# Designing a nanobody against a lipocalin-like protein

The target is a lipocalin-like domain-containing protein from Flaviaesturariibacter.

Target sequence: MRHSFLYRTTLLALLMGLGFSCKKSDATEGPVNVGGYLESGNWRVSSFRDSGQDETAHFSGYTFTFAANGAVVATNTVTTATGYWGSGIDDGVSKVHLFFQTPPDFQDLNDDWDVRNASVTRIELADSSGGGSGVDVLVLERD

Starting nanobody, numbered sequentially along its chain: QVQLQESGGGLVQAGGSLRLSCAASGNISEIKTMGWYRQAPGKEREFVAAIFRSGFTVYADSVKGRFTISRDNAKNTVYLQMNSLKPEDTAVYYCASRPLGYWGQGTQVTVSS

Folding the sequences together gives this model.
């Protein structure tokens, strides 16, 4: 399996990067599997609303790294939380799954999240349950 | 309201296998994950395995490679196949669903040496 030959062979197709100046890819196309975005950088929680409460501050200072093998690690200068993640498309909806056991505040992130908007720098996730149980939102931004 | 009913527990020799079932009924459309927890006498309840509505699975390190969680969507039933059982797997096994935190009544698994 070759992992890098594709880009080496297309260098001459360089269109003058300027011509593209495209900002972000789009949330307007069909569902995007956001796993590649998550794997390609470090992320922070920029907003988290859980059961009507803003809990963003619980994750202040944590940097999240999403590994291709399904591990996710969140660390600040003192504590490291480890968990599992995955992404995929289910019935036309792009999804991200998170599962942490410790520390307790991280269990609030555990869910099978719907991707509402996504770009290489920002992913907005929402709880797919709907109904009267309230709407949870988790926004991840790339560092 | 969700009801969870476990079955399949019992007595088994070390090295043997058991398959647990958890049937969910009621307002099951709100369930995001179903899974298994266990509690041995004198110990805190601990996580065993979970399966998300999308099919993604998670396992505790102590059971990886020996236990398999699976789901039959048509029957709203989750299964835990437990292979290579050890005496330390002896516990009451509880089915649980999230986010609402419903629990079954538990089923005893006893692994004799």
């Amino acid at each position: 399996m070759r992992h890098s030959f594709l880009y080496r062979t297309t260098l001459l197709a360089l269109l003058m990067g300027l011509g593209f100046s495209c900002k972000k890819s789009d949330a307007t196309e069909g569902p995007v599997n956001v796993g590649g975005y998550l794997e390609s950088g470090n992320w922070r929680v920029s907003s988290f609303r859980d059961s009507g409460q803003d809990e963003t501050a619980h994750f202040s200072g944590y940097t999240f790294t999403f590994a291709a093998n399904g591990a996710v690690v969140a660390t600040n200068t003192v504590t490291t939380a480890t968990g599992y993640w995955g992404s995929g498309i289910d019935d036309g909806v792009s999804k991200v799954h998170l599962f942490f056991q410790t520390p307790p505040d991280f269990q609030d992130l555990n869910d099978d999240w719907d991707v509402r908007n996504a770009s290489v720098t920002r992913i907005e996730l929402a709880d797919s349950s709907g109904g009267g149980s309230g709407v949870d939102v988790l926004v991840l931004e790339r560092d | 309201q969700v009801q969870l009913q476990e079955s399949g527990g019992g007595l088994v020799q070390a090295g043997g296998s058991l398959r647990l079932s958890c049937a969910a009924s009621g307002n099951i459309s709100e369930i995001k994950t179903m899974g298994w927890y266990r509690q041995a006498p004198g110990k805190e309840r601990e996580f065993v395995a979970a399966i998300f509505r999308s099919g993604f699975t998670v396992y505790a390190d102590s059971v990886k490679g020996r236990f398999t969680i699976s789901r039959d969507n048509a029957k709203n039933t989750v299964y835990l196949q437990m292979n290579s059982l050890k005496p330390e797997d002896t516990a009451v096994y509880y089915c649980a669903s999230r986010p609402l935190g419903y629990w079954g009544q538990g089923t005893q698994v006893t692994v004799s040496s």

All structures and binding changes here are computed from predicted interfaces, not measured.

## Positions in CDR2 and CDR3

Trial 1 makes the edit Phe52→Pro in the binder's CDR2. The starting design, which is the running best for now, has no reliable pose on the target, so Phe52 has no known partners. Engineered into it, the edit is predicted to loosen binding. The variant has no reliable pose either. Proline restricts the backbone and removes a large nonpolar ring, and either effect could be responsible.

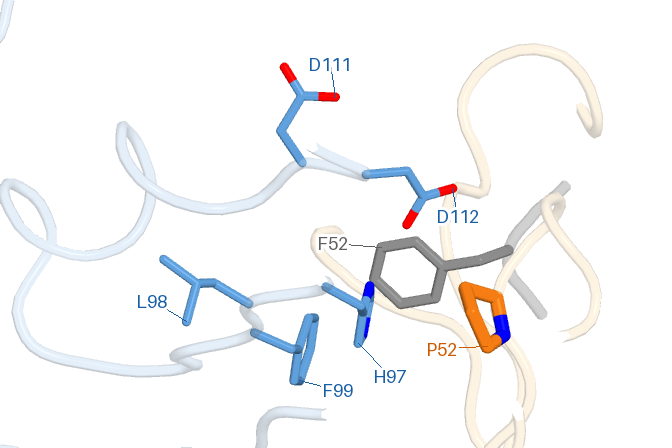
Phe52→Pro is shown with the old side chain in gray, the new one in orange and target residues His97, Leu98, Phe99, Asp111 and Asp112 in blue. Throughout, dashed lines are the polar contacts of just the one model drawn; a bond that most other predictions lack is treated as absent in the text.

Trial 2 places another ring at the same position, Phe52→His. With this edit, predicted binding weakens. Again the model cannot place the binder with confidence. Histidine is smaller and more polar than phenylalanine, which hints at a preference for nonpolar surface here.

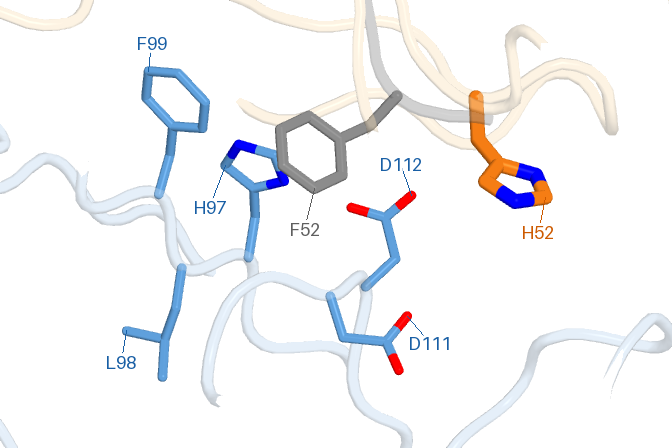
Phe52→His is shown with target His97, Leu98, Phe99, Asp111 and Asp112.

Trial 3 moves to CDR3 with Arg98→Val, replacing a residue whose contacts are likewise unknown. The predicted outcome is a gain of affinity. A defined pose emerges, with the binder's Val98 resting against target Phe99. A compact hydrocarbon side chain probably suits that aromatic ring better than a long, charged one. Val98 is carried forward.

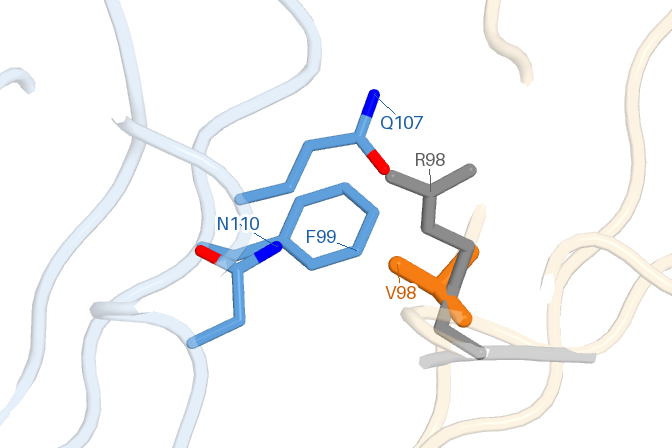
Arg98→Val is shown near target Phe99, Gln107 and Asn110, with the old binder laid onto the new pose.

## CDR1 and CDR2 against the target surface

Trial 4 is Arg53→Gln in CDR2, where the arginine only grazes target Ser129. Carrying this edit, the binder is predicted to be impaired in binding relative to the running best. Its pose becomes uncertain. So light a contact does not explain the loss, although the positive charge may matter on a surface rich in aspartates.

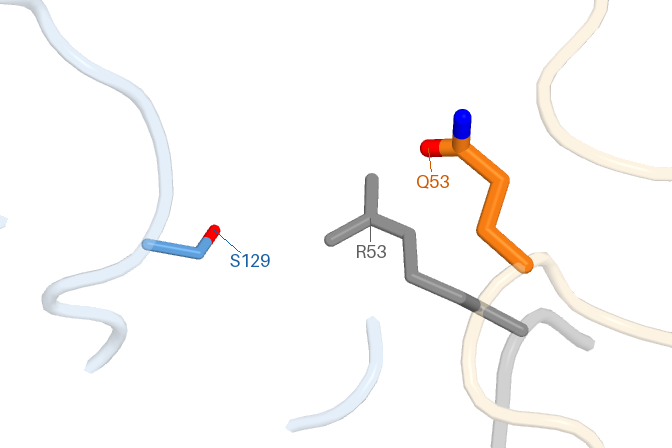
Arg53→Gln is shown with target Ser129.

Trial 5 tests Thr33→Gln in CDR1, where the threonine lies against target Phe99. Introduced into the running best, the edit loosens modelled binding. No dependable pose remains. Threonine offers a methyl group close to the backbone, and a longer side chain ending in an amide may be a poorer partner for the ring.

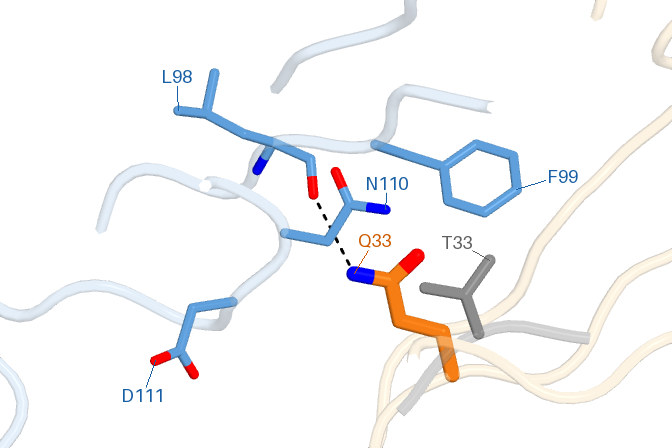
Thr33→Gln is shown with target Leu98, Phe99, Asn110 and Asp111.

Trial 6 combines Phe52→His/Ser54→Asn/Phe56→Ser/Val98→His. In the running best, Phe52 touches target His97, Leu98, Phe99, Asp111 and Asp112, while Ser54 hydrogen-bonds to target Asp112. Phe56 meets target His97, and Val98 meets target Phe99. With these edits, predicted binding weakens. The binder can no longer be placed reliably. Replacing several nonpolar contact residues with polar ones is a plausible cause, but no single edit can be blamed.

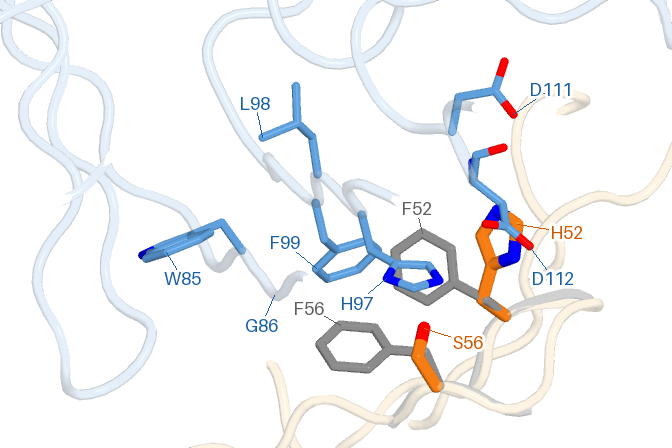
Phe52→His and Phe56→Ser are shown near target Trp85, Gly86, His97, Phe99, Asp111 and Asp112, with the variant laid onto the earlier design's pose.

Trial 7 is Tyr59→Val, at a CDR2 residue that just brushes target Tyr84. The predicted outcome is essentially no change in affinity. Val59 makes no lasting contact with the target, suggesting that the tyrosine ring contributes little. The running best keeps Tyr59.

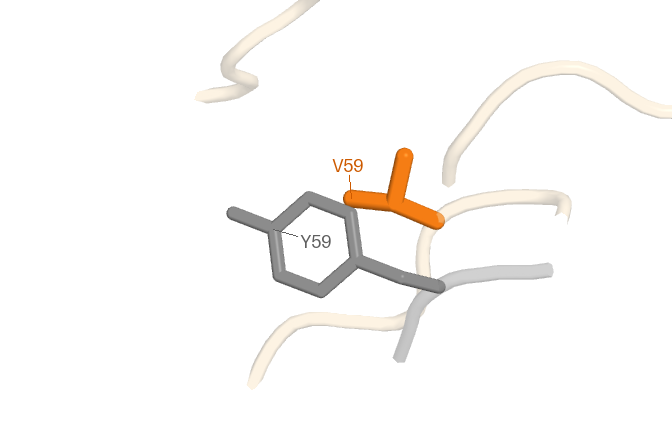
Tyr59→Val is shown with no target residue close enough to draw.

Trial 8 makes the edit Phe56→Leu, where the phenylalanine sits against target His97. Carrying leucine, the binder is expected to bind less well than the running best. The pose is no longer well defined. Since leucine is also hydrophobic, the position may need the breadth or flatness of an aromatic ring.

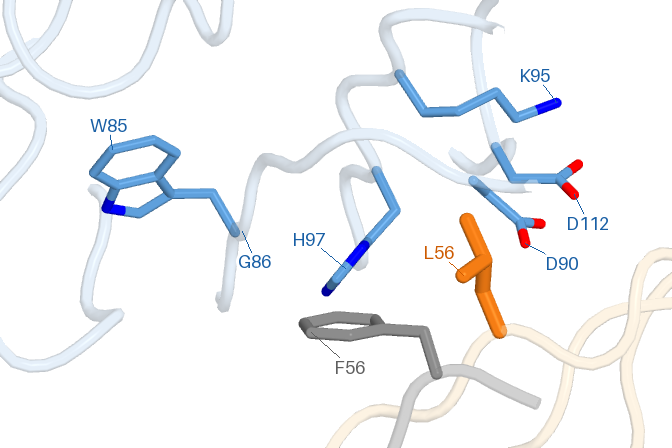
Phe56→Leu is shown with target Trp85, Gly86, Asp90, Lys95, His97 and Asp112.

Trial 9 returns to the threonine beside target Phe99 with Thr33→Asp. Engineered into the running best, this edit is predicted to loosen binding. The model finds no convincing placement. A carboxylate is costly to bury against a nonpolar ring and may also be repelled by target Asp111 and Asp112. Like glutamine, it takes away the threonine's methyl group.

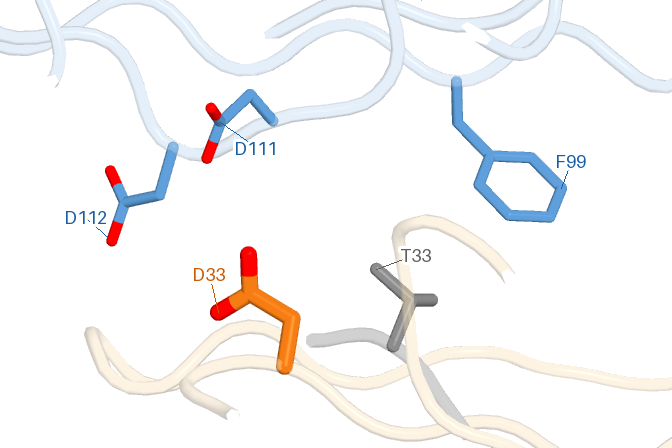
Thr33→Asp is shown with target Phe99, Asp111 and Asp112.

## The strands around target His97 and Phe99

Trial 10 is Phe52→Leu, replacing the ring that spans target His97, Leu98, Phe99, Asp111 and Asp112. With this edit, predicted binding improves greatly. Leu52 keeps target Phe99, Asp111 and Asp112 but gives up the others. Elsewhere, the binder's Val58 reaches target Phe99 and its Pro99 reaches target Gln107. Leucine stays nonpolar, unlike histidine, and leaves the backbone flexible, unlike proline, while its smaller size may let neighbors settle closer. Leu52 joins Val98 in the running best.

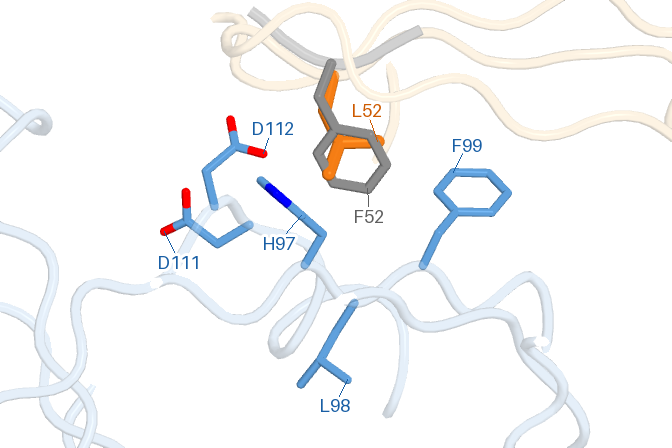
Phe52→Leu is shown with target His97, Leu98, Phe99, Asp111 and Asp112.

Trial 11 tests Phe56→Val, whose phenylalanine now covers target Trp85, Gly86 and His97. The predicted outcome is a large loss of affinity. The variant has no trustworthy pose. Glycine has no side chain, so target Gly86 probably leaves a flat stretch of strand that a ring can cover and that valine, like leucine, covers poorly.

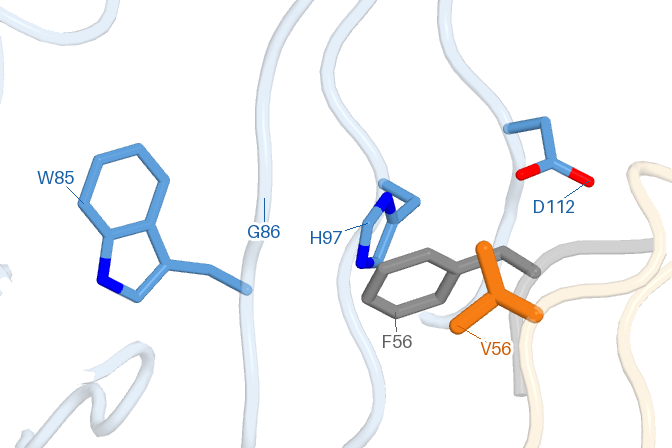
Phe56→Val is shown with target Trp85, Gly86, His97 and Asp112.

Trial 12 adds a single carbon with Val58→Ile, at a CDR2 residue touching target Tyr84 and Phe99. Carrying this edit, the binder is predicted to be severely impaired relative to the running best. Ile58 retains both partners, but the binder's Leu52 loses target Phe99 and Asp111. The extra bulk may prop the surfaces apart, so that an edit keeps its own contacts while costing those of another residue.

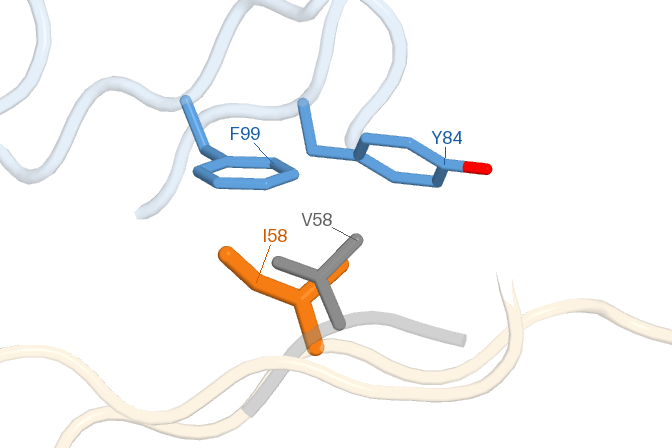
Val58→Ile is shown with target Tyr84 and Phe99.

Trial 13 combines Thr33→Ile/Leu52→Phe/Ser54→Thr/Pro99→Asn. Beforehand, Thr33 touches target Phe99, and Leu52 touches target Phe99, Asp111 and Asp112. Ser54 lies against target Asp112 and hydrogen-bonds to it through both side chain and backbone, while the binder's Pro99 meets target Gln107. Engineered into the running best, these edits are predicted to tighten binding.

The pose shifts. Ile33 touches target Phe99 and Asn110, and Phe52 adds target His97 to the leucine's partners. Thr54 nestles against target Asp90, His97 and Asp112, with its hydrogen bond now going to His97. Asn99 has no persistent contact. The binder's Arg53 comes against target Asp112 and forms salt bridges with it and with target Asp127, while the binder's Lys32 loses a salt bridge to target Asp136.

More nonpolar surface on target Phe99 and new charge pairing may both help, but no edit is isolated. In particular, this does not show that phenylalanine beats leucine at position 52. All four edits are carried forward.

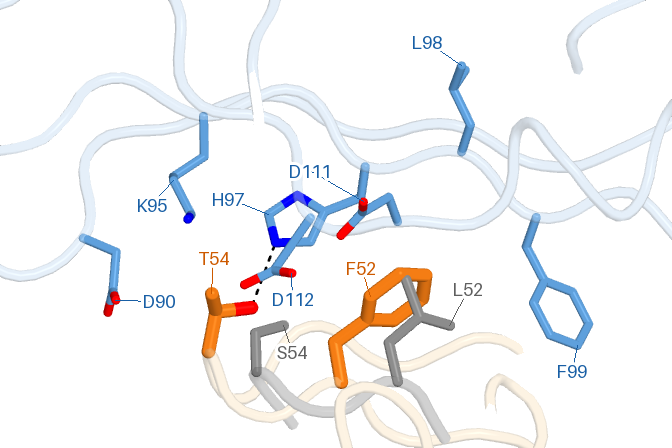
Leu52→Phe and Ser54→Thr are shown with target Asp90, Lys95, His97, Phe99, Asp111 and Asp112.

## The acidic patch and the surrounding rim

Trial 14 shortens a CDR1 side chain with Glu30→Asp, where the glutamate only skims target Gly131. With this edit, predicted binding holds about steady. Asp30 has no consistent target contact. The charge is conserved and the lost contact was marginal, which probably explains the indifference. Glu30 stays.

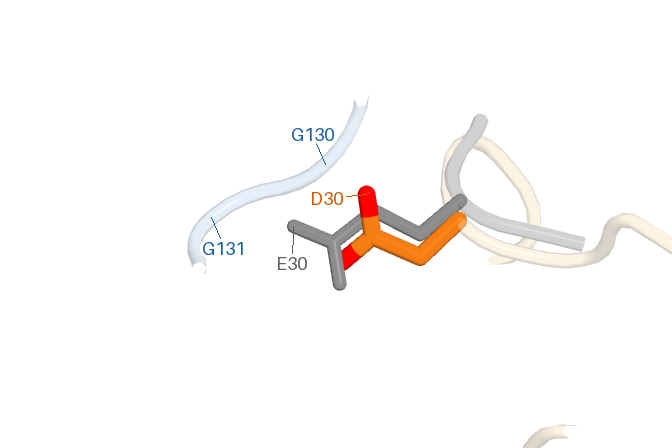
Glu30→Asp is shown with target Gly130 and Gly131.

Trial 15 is Arg53→Tyr. The arginine now rests on target Asp112, forms salt bridges with target Asp112 and Asp127, and hydrogen-bonds to target Ser129. The predicted outcome is a loss of affinity. Tyr53 holds no stable contact, the binder's Lys32 no longer packs against target Asp111, and its Thr54 no longer packs against target His97. A new contact between framework Tyr37 and target Gln101 does not compensate. Together with the earlier glutamine, this suggests that position 53 needs its positive charge.

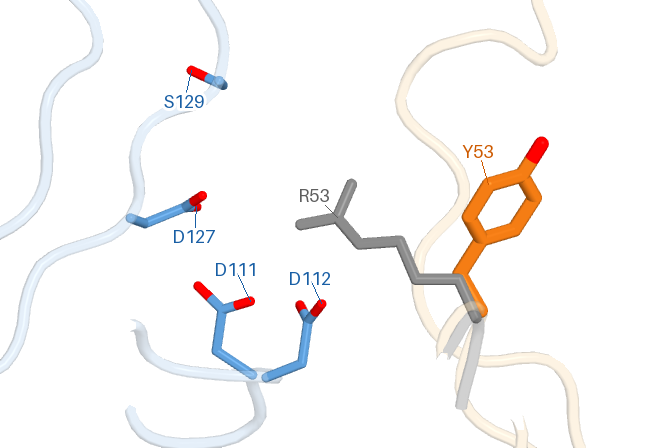
Arg53→Tyr is shown with target Asp111, Asp112, Asp127 and Ser129.

Trial 16 tests Tyr59→Met, at a residue that now hydrogen-bonds to target Tyr84 through its backbone. Carrying methionine, the binder is essentially unchanged in predicted binding relative to the running best. Met59 makes only glancing contact with target Tyr84. As with valine, the side chain seems to matter little, and Tyr59 is retained.

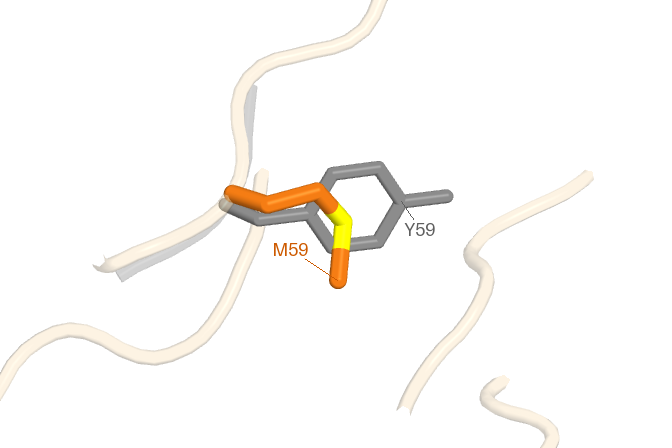
Tyr59→Met is shown with no target residue near enough to draw.

Trial 17 combines Phe52→Tyr/Thr54→Asp/Phe56→Met/Tyr59→Arg. Phe52 starts against target His97, Phe99, Asp111 and Asp112. Thr54 touches target Asp90, His97 and Asp112 and hydrogen-bonds to the histidine. Phe56 covers target Trp85, Gly86 and His97, and Tyr59 has its backbone bond to target Tyr84. Built into the running best, the edits are predicted to loosen binding sharply.

The binder shifts on the target. Tyr52 keeps only target His97 and Asp112, and Asp54 forms a salt bridge with target Lys95. Met56 lies along target Gly88, Ile89, Asp90, Lys95 and His97, while Arg59 scarcely reaches target Tyr84. Framework Tyr37 gains target Phe99, but the binder's Ala50 and Val58 both leave that ring, and its Lys32 stops packing against target Asp111. The new contacts probably cannot repay the disrupted packing around target Phe99, though the edits' separate shares are unknown.

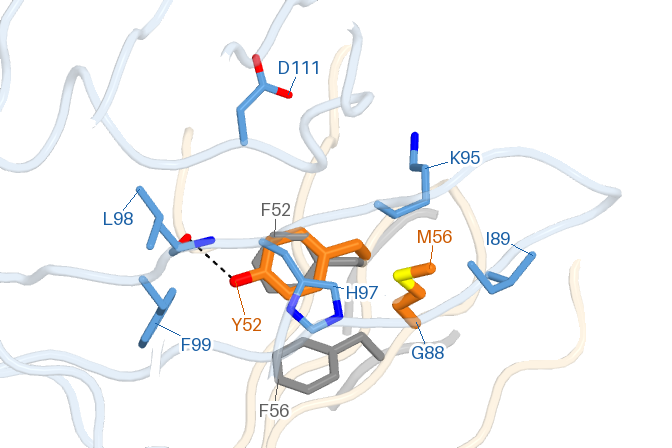
Phe52→Tyr and Phe56→Met are shown with target Gly88, Ile89, Lys95, His97, Phe99 and Asp111.

Trial 18 combines Ala50→Val/Phe52→Leu/Arg53→Pro/Tyr59→Leu. Ala50 touches target Phe99, and Phe52 spans target His97, Phe99, Asp111 and Asp112. Arg53 engages target Asp112, Asp127 and Ser129, and the Tyr59 backbone bonds to target Tyr84. With these edits, predicted binding weakens greatly. No reliable pose survives. Proline removes the arginine's charge and constrains the loop, and valine may crowd target Phe99, but neither is tested alone. Leu52, favorable in an earlier background, does not rescue this combination.

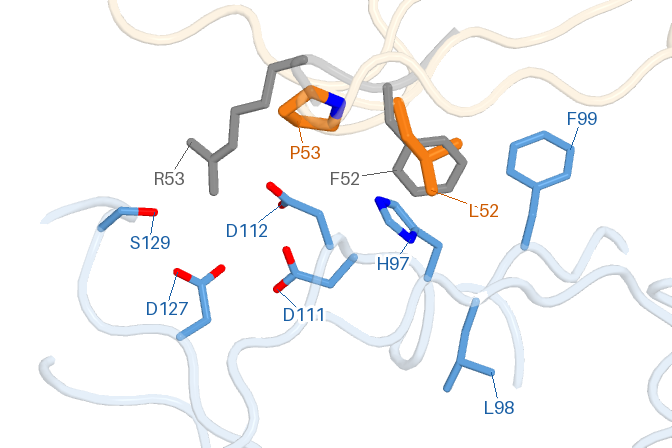
Phe52→Leu and Arg53→Pro are shown near target His97, Phe99, Asp111, Asp112, Asp127 and Ser129, with the variant laid onto the earlier design's pose.

## The interface as a whole

The overall best is the design from trial 13, which differs from the start by Thr33→Ile/Ser54→Thr/Arg98→Val/Pro99→Asn. It is predicted to bind far better than the starting nanobody, and its interface is modelled with confidence.

Final sequence: QVQLQESGGGLVQAGGSLRLSCAASGNISEIKIMGWYRQAPGKEREFVAAIFRTGFTVYADSVKGRFTISRDNAKNTVYLQMNSLKPEDTAVYYCASVNLGYWGQGTQVTVSS

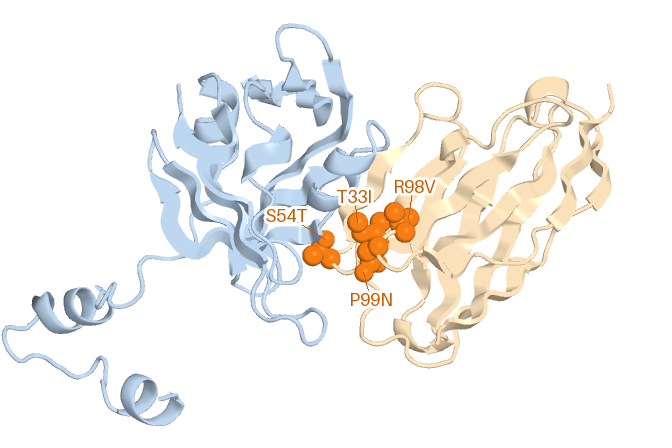
The final complex is shown with the target in pale blue, the binder in pale orange and the side chains that differ from the start as orange spheres.

The predictions favor a close-fitting nonpolar cluster around target Phe99, supplied by the binder's Ile33, Ala50, Phe52, Val58, Val98 and framework Phe47. Position 52 can take phenylalanine or leucine, depending on its neighbors. Position 56 favors phenylalanine, lying across target Trp85, Gly86 and His97, with Thr54 hydrogen-bonding to that histidine alongside it.

Next to this cluster, the target's aspartates favor positive partners. The binder's Arg53 pairs with target Asp112 and Asp127, and its Lys32, never edited, pairs with target Asp111 and Asp127. Binder positions 30 and 59 tolerate the single edits tried.

The predictions argue against glutamine or aspartate at binder position 33, proline or histidine at 52, and a return to arginine at 98. They also disfavor removing the charge at 53, replacing the ring at 56 with an aliphatic side chain, or adding bulk at 58.